Designing a nanobody against UPF0147 protein JW945_06065

The target, UPF0147 protein JW945_06065 from a Methanomicrobia archaeon, has this sequence: MEPADKDEVVHRCIEMLDEILGDTTVPRNLRRSAGELKDQLLNDEESLAMRVASVISDFDDLSSNPNTPAHTRAQIWSIVSQLETISGED

The starting binder, a nanobody, has this one: QVQLVESGGGSVQAGGSLRLSCAASGKILRILIMGWFRQAPGKEREGVAALWTADGGTYYADSVKGRFTVSLDNAKNTVYLQMNSLKPEDTALYYCAALIKTRDSSGRVILRLYWGQGTQVTVSA

Predicted starting complex, target first:
Amino acid sequence: MEPADKDEVVHRCIEMLDEILGDTTVPRNLRRSAGELKDQLLNDEESLAMRVASVISDFDDLSSNPNTPAHTRAQIWSIVSQLETISGED
Amino acid sequence: QVQLVESGGGSVQAGGSLRLSCAASGKILRILIMGWFRQAPGKEREGVAALWTADGGTYYADSVKGRFTVSLDNAKNTVYLQMNSLKPEDTALYYCAALIKTRDSSGRVILRLYWGQGTQVTVSA
């Protein structure tokens, strides 16, 4: 995957996280978790591979919350799948 | 290590049905989400359906709601996709995916998304 393509994936993931952050139908703890994941993806002191691995490992909070709305489940499923495309690129 | 193995793909006429299955095996502490993506030629991979193990919650793409059903056999770590009323537009390579807690070689708990190799579904008019 070209570096520009990886940047596009990261930006799409951040847009989806921002949608969760701005959605008042999403419980507060889920919005906070989305913000923490966004901050990890934007942390320019680590390599992209390290940022993605960290974000995936912290997805437990988003995956385990029983009050997740259906549209947010769609966003979570899409985010995790897109992050995996760039984590497998060394 | 963890492996996902899909089966059940094939060719069918429009209006027909297929059932896909995907078994997860290996060192699995917990499966958090298990589900399906698909990719048609010239299109981006899209989410089809998924099941959250914590509460049994599901997701379906709008294009498959009412026709496809995702289900999980926890004892077998196997997710199924029952596809009814199939349309030519459903033709794609279908991938199983699962977000799984496991232990790495050093014994640390990790969370990782695993993918199957894909199974082809072809729906003829």
């Amino acid at each position: 995957m070209e570096p520009a393509d990886k940047d596009e994936v990261v930006h799409r993931c951040i847009e989806m996280l921002d949608e969760i952050l701005g959605d008042t139908t999403v419980p507060r703890n889920l919005r906070r978790s989305a913000g923490e994941l966004k901050d990890q993806l934007l942390n320019d002191e680590e390599s992209l591979a390290m940022r993605v691995a960290s974000v995936i490992s912290d997805f437990d909070d988003l995956s385990s919350n029983p009050n997740t709305p259906a549209h947010t489940r769609a966003q979570i499923w899409s985010i995790v799948s897109q992050l995996e495309t760039i984590s497998g690129e060394d | 290590q963890v492996q996902l193995v899909e089966s059940g793909g094939g060719s069918v006429q429009a209006g027909g049905s297929l059932r896909l299955s995907c078994a997860a095996s290996g060192k699995i502490l917990r499966i958090l989400i298990m589900g399906w993506f698909r990719q048609a030629p010239g299109k981006e991979r899209e989410g089809v359906a998924a099941l959250w193990t914590a509460d049994g919650g599901t997701y379906y793409a709008d294009s498959v709601k009412g026709r496809f059903t995702v289900s999980l056999d926890n004892a077998k770590n196997t997710v199924y996709l029952q596809m009814n009323s199939l349309k030519p537009e459903d033709t794609a390579l279908y991938y199983c995916a699962a977000l799984i807690k496991t232990r790495d070689s050093s014994g640390r708990v990790i969370l990782r998304l695993y993918w199957g190799q894909g199974t082809q579904v072809t729906v003829s008019a």

The site is mostly helical. It runs from the target's Ser57 and Asp60 through a loop at Pro66 to a helix bearing Arg73, Trp77, Val80 and Glu84. Numbering is sequential along each chain, with no antibody scheme, and every change is to the binder. All structures and outcomes here are computed, with each effect judged from a modelled interface rather than measured.

1. What happens with Ile33 to Gly, Tyr59 to Leu and Leu99 to Phe? The variant comes out behind the starting design in the prediction. Ile33 in CDR1 and Tyr59 in CDR2 normally rest against the target's Trp77, while Leu99 in CDR3 only grazes the target. Shrinking the first two may uncover Trp77, but the variant has no reliable placement to confirm this.

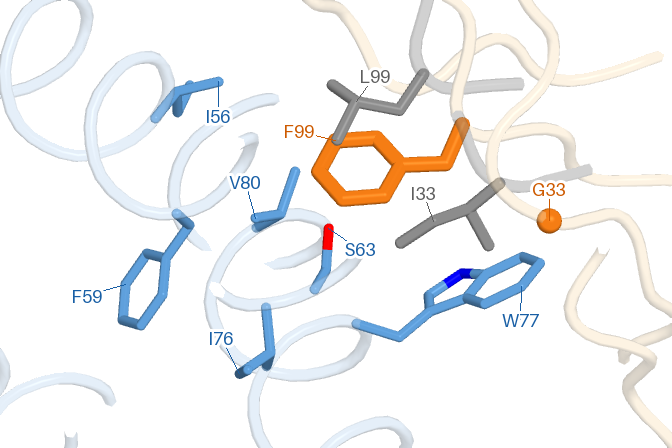
Leu99 to Phe and Ile33 to Gly near the target's Phe59, Trp77 and Val80, with old side chains gray, new ones orange and target residues blue. Only one of the repeated predictions is pictured each time, with dashes for its possible hydrogen bonds; the text goes by what most predictions agree on, which may be fewer bonds.

2. How do Asp55 to Gly, Gly57 to Asp and Tyr59 to Trp fare in CDR2? They are predicted to bind worse. Asp55 gives up its salt bridge to the target's Arg73, which Gly57 only brushes. The modelled position is too uncertain to show whether Asp57 takes over.

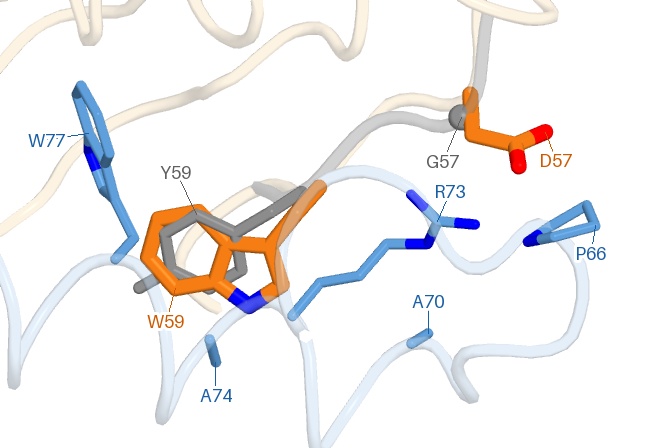
Tyr59 to Trp and Gly57 to Asp, laid onto the earlier pose by the target's Arg73, Ala74 and Trp77.

3. What about Leu32 to Arg, Met34 to Trp and Ala97 to Phe? The prediction puts them behind, without settling on a binding position. Leu32 lies against the target's Asp60 and Ser63, Ala97 meets its Trp77, and Met34 skims that ring. The larger replacements may crowd the interface.

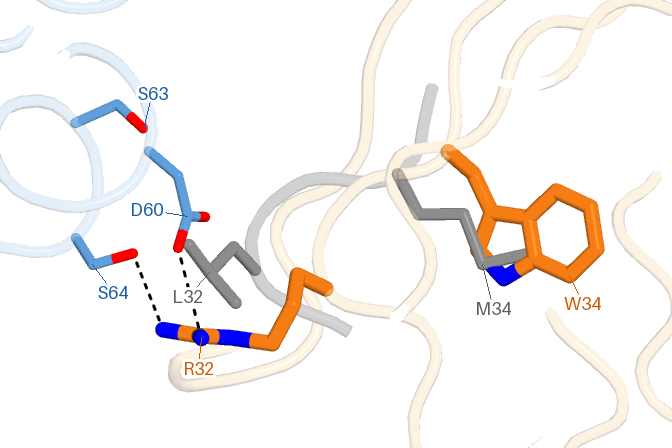
Leu32 to Arg and Met34 to Trp, with the target's Asp60, Ser63 and Ser64.

4. Where do Ile33 to Val, Tyr59 to Trp and Leu111 to Arg leave the design? Predicted binding is worse. Besides altering two neighbors of the target's Trp77, this puts a charge where CDR3's Leu111 covers the target's Ser57, Phe59 and Asp60. No dependable complex emerges, and the cause stays open.

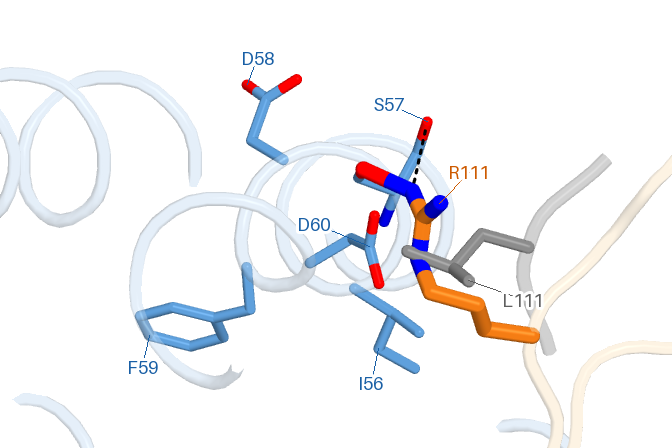
Leu111 to Arg beside the target's Ser57, Phe59 and Asp60.

5. What does Lys101 to Arg do alone? It comes out behind in the prediction. Lys101 in CDR3 forms a salt bridge with the target's Asp60. Arginine keeps the positive charge, yet the binder's placement becomes uncertain, which the contacts do not explain.

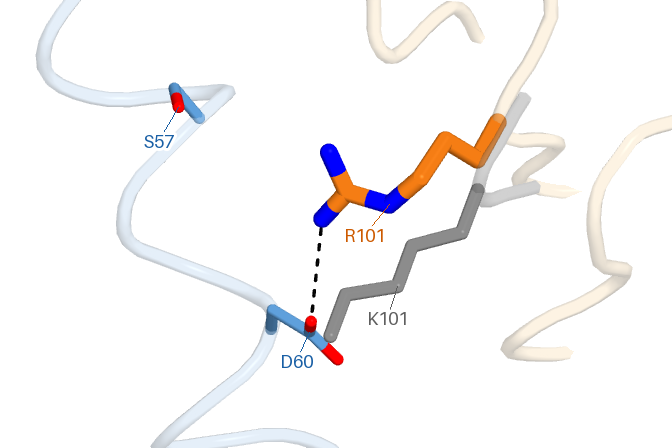
Lys101 to Arg near the target's Ser57 and Asp60.

6. How do Gly35 to Trp and Tyr59 to Phe compare? The pair is predicted to bind worse, with no trustworthy pose. Position 59 loses only a hydroxyl, whereas position 35, at the edge of the target's Trp77, gains a bulky ring. Crowding is plausible, though neither change is isolated.

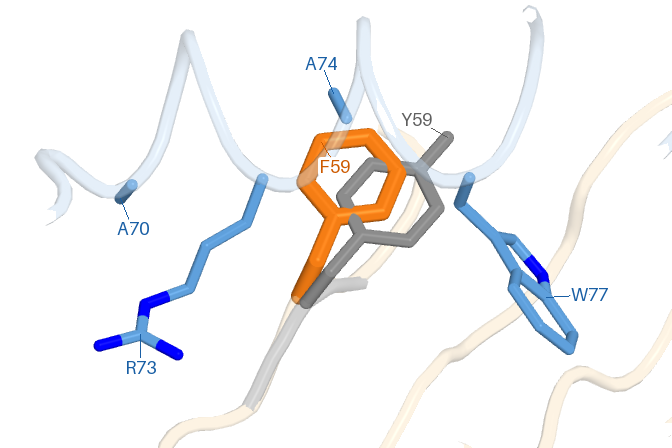
Tyr59 to Phe, laid onto the earlier pose near the target's Ala74 and Trp77.

7. And Ala50 to Val with Tyr59 to Lys? This variant falls behind in the prediction. Both original CDR2 residues touch the target's Trp77, and added branching or a charge may fit poorly there. The model is too unsure to show new contacts.

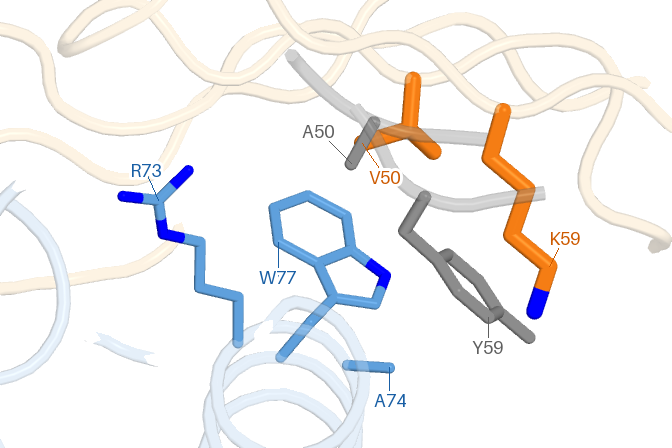
Tyr59 to Lys and Ala50 to Val around the target's Arg73, Ala74 and Trp77.

8. What follows from Trp52 to Phe in CDR2? It comes out ahead in the prediction and becomes the best design so far. Phenylalanine keeps tryptophan's contacts with the target's Ser63, Arg73 and Ile76, and the binder's Ala54 now reaches the target's Ser64. The smaller ring may let the loop settle closer.

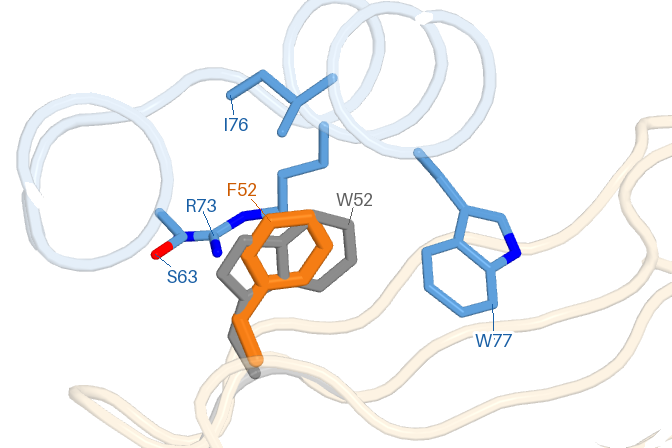
Trp52 to Phe among the target's Ser63, Arg73, Ile76 and Trp77.

9. With Phe52 in place, what does Ile33 to Gly do? Predicted binding is far worse, and the pose becomes unreliable. Isoleucine bridges the target's Ser63 and Trp77. Glycine has no side chain, so it probably leaves a gap and may loosen CDR1.

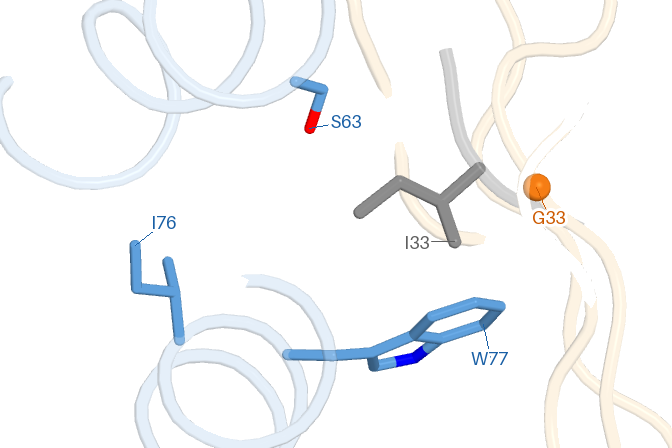
Ile33 to Gly beside the target's Ser63, Ile76 and Trp77.

10. How do Ile33 to Leu, Tyr59 to Ile and Ala98 to Ser perform? They land far behind in the prediction, with no clear placement. Ala98 in CDR3 makes no lasting contact, but Ile33 meets the target's Trp77 and Tyr59 lies along its Arg73, Ala74 and Trp77. Both positions stay hydrophobic, so shape may matter.

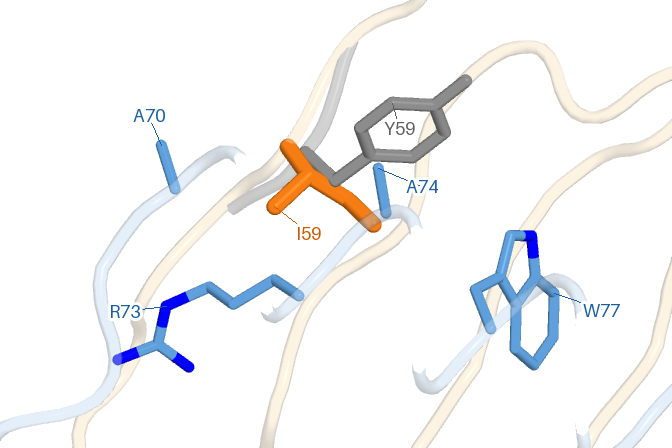
Tyr59 to Ile, laid onto the earlier pose by the target's Arg73, Ala74 and Trp77.

11. What is the effect of Phe52 to Ile? The variant is predicted to bind far worse and cannot be placed confidently. Tryptophan and phenylalanine both fit against the target's Ser63, Arg73 and Ile76, suggesting that a flat ring fills this space better than a short, branched chain.

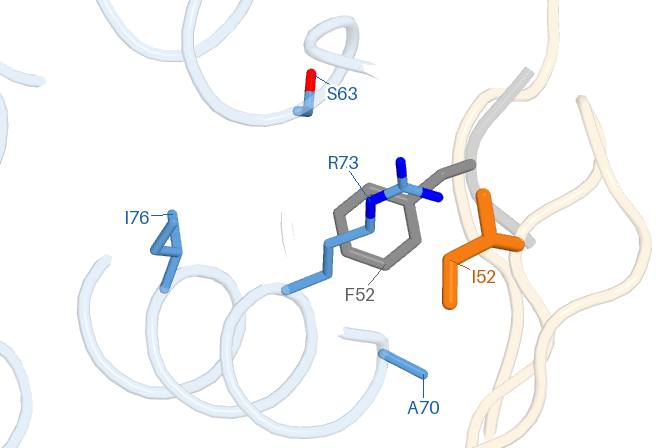
Phe52 to Ile near the target's Ser63, Arg73 and Ile76.

12. What results from Met34 to Thr with Lys101 to Arg? The pair comes out ahead in the prediction, and both are carried forward. Thr34, like methionine, only skims the target's Trp77, while the salt bridge from position 101 to the target's Asp60 fades to a light touch. The backbone of framework Ala49 gains a hydrogen bond to Trp77. Arg101 alone fell behind earlier, so Thr34 or the Phe52 background may make the difference.

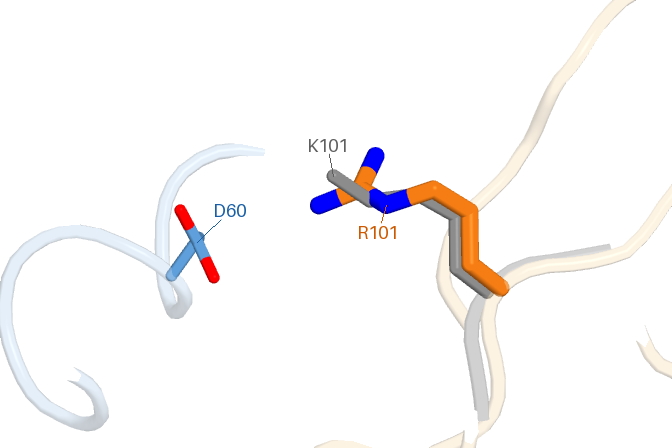
Lys101 to Arg beside the target's Asp60.

13. What comes of Leu32 to Asn, Asp55 to Tyr and Leu113 to Phe? Together they are predicted to bind better, giving a new best design so far. Asn32 hydrogen-bonds to the target's Asp60, where leucine merely rested. Tyr55 trades a salt bridge for broad contact with the target's Ser64, Asn65, Pro66 and Arg73. In CDR3, Phe113 adds the target's Trp77 to leucine's contacts with Val80, Ser81 and Glu84. The binder's Thr58 also gains a backbone hydrogen bond to Arg73. This variant cannot apportion the credit.

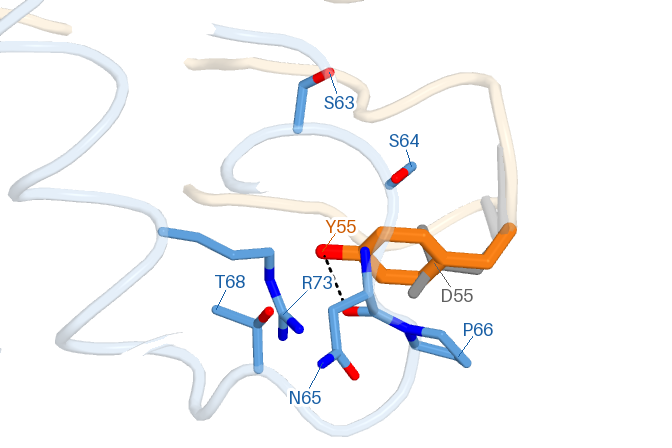
Asp55 to Tyr along the target's Ser64, Asn65, Pro66 and Arg73.

14. What if only Phe113 to Leu is made? The prediction places it behind. Leucine touches the target's Val80, Leu83 and Glu84 but misses Trp77 and Ser81, and the binder's Leu99 leaves Val80. New bonds from the binder's Trp36 to Trp77 and Arg45 to Glu84 do not compensate. This reversal suggests that the ring contributed to the previous gain.

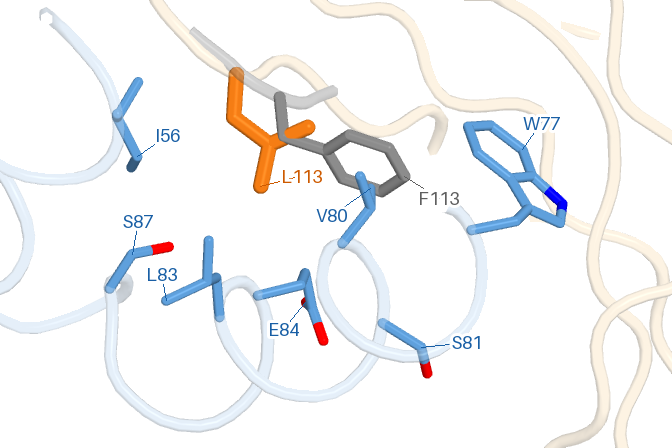
Phe113 to Leu near the target's Trp77, Val80, Ser81 and Glu84.

15. How do Ile33 to Lys, Leu99 to Phe and Phe113 to Arg turn out? Binding is predicted to be far worse, with the binder's position in doubt. Charges replace two hydrophobic partners of the target's Trp77, and a ring replaces the leucine on its Phe59 and Val80. The cost of burying charge is one possible reason.

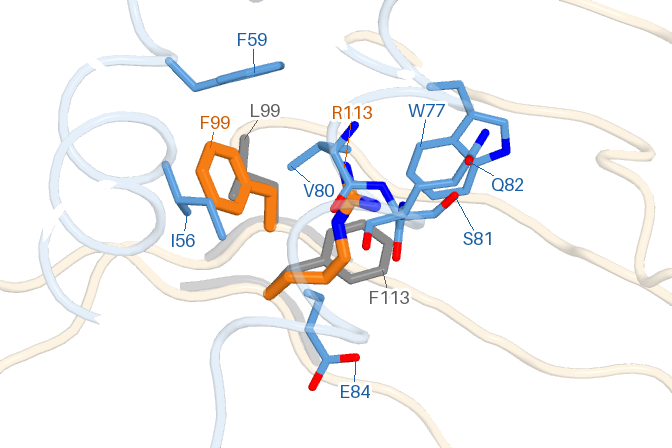
Phe113 to Arg and Leu99 to Phe, laid onto the earlier pose by the target's Phe59, Trp77, Val80 and Glu84.

16. What happens with Arg30 to Tyr, Gly57 to Asp and Leu111 to Ile? They come out far behind in the prediction. Position 30 in CDR1 has no stable contact either way. Asp57 presses on the target's Arg73, while the binder's Tyr55 loses Arg73 and Asn65, perhaps displaced. Ile111 keeps the target's Ser57 but loses its Phe59, and the binder's Leu99 slips off the target's Val80.

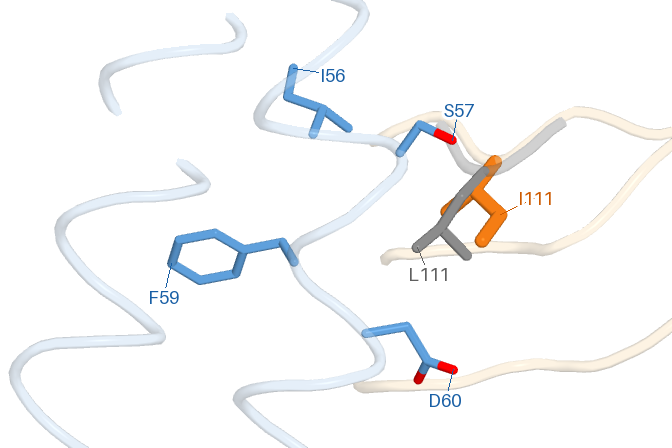
Leu111 to Ile beside the target's Ser57 and Phe59.

17. What about Phe52 to Tyr, Ala54 to Glu and Tyr55 to Val? This variant is predicted to bind far worse. Tyr52 hydrogen-bonds to the backbone of the target's Arg73 but loses Ile76. Glu54 still touches the target's Ser64, while the smaller Val55 misses Asn65 and Arg73. The binder's Ala49 and Thr58 lose their backbone bonds, and its Ile33 leaves the target's Ser63. Added contacts from the binder's Asn32 and Leu99 around the target's Asp60 apparently cannot offset this.

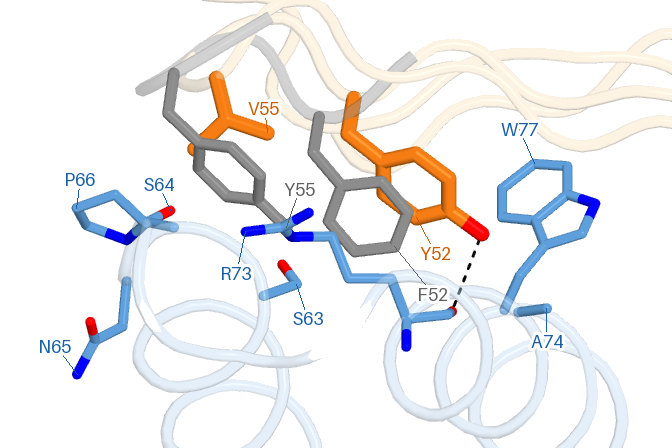
Tyr55 to Val and Phe52 to Tyr near the target's Ser63, Asn65, Pro66 and Arg73.

The best design overall is variant 13, carrying Asn32, Thr34, Phe52, Tyr55, Arg101 and Phe113. It comes out far ahead of the start in the prediction, with a confidently modelled interface: QVQLVESGGGSVQAGGSLRLSCAASGKILRINITGWFRQAPGKEREGVAALFTAYGGTYYADSVKGRFTVSLDNAKNTVYLQMNSLKPEDTALYYCAALIRTRDSSGRVILRFYWGQGTQVTVSA

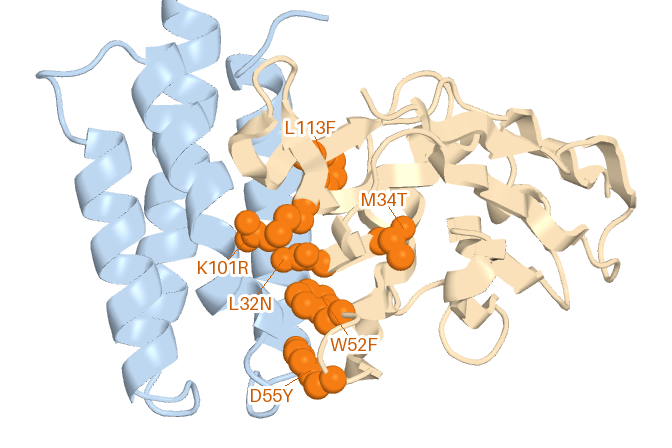
The final complex, with the target pale blue, the binder pale orange and side chains that differ from the start as orange spheres.

The predictions favor a binder that encloses the target's Trp77 with Ile33, Phe37, Tyr59 and Phe113, alongside small Ala50 and Ala97. Single changes give the firmest support to isoleucine over glycine at 33, phenylalanine over tryptophan or isoleucine at 52, and phenylalanine over leucine at 113.

Evidence from combined changes is looser. It favors a broad ring at binder position 55 for the target's Pro66 loop and leucines at 99 and 111 for its Phe59. The target's Asp60 takes polar partners: Asn32 and Arg101, which forms a salt bridge in the final model. The predictions argue against opening gaps or placing charges around Trp77, and against losing the ring at 52. Every variant replacing the binder's Tyr59 or putting Asp at its position 57 also falls behind, though always in company with other changes.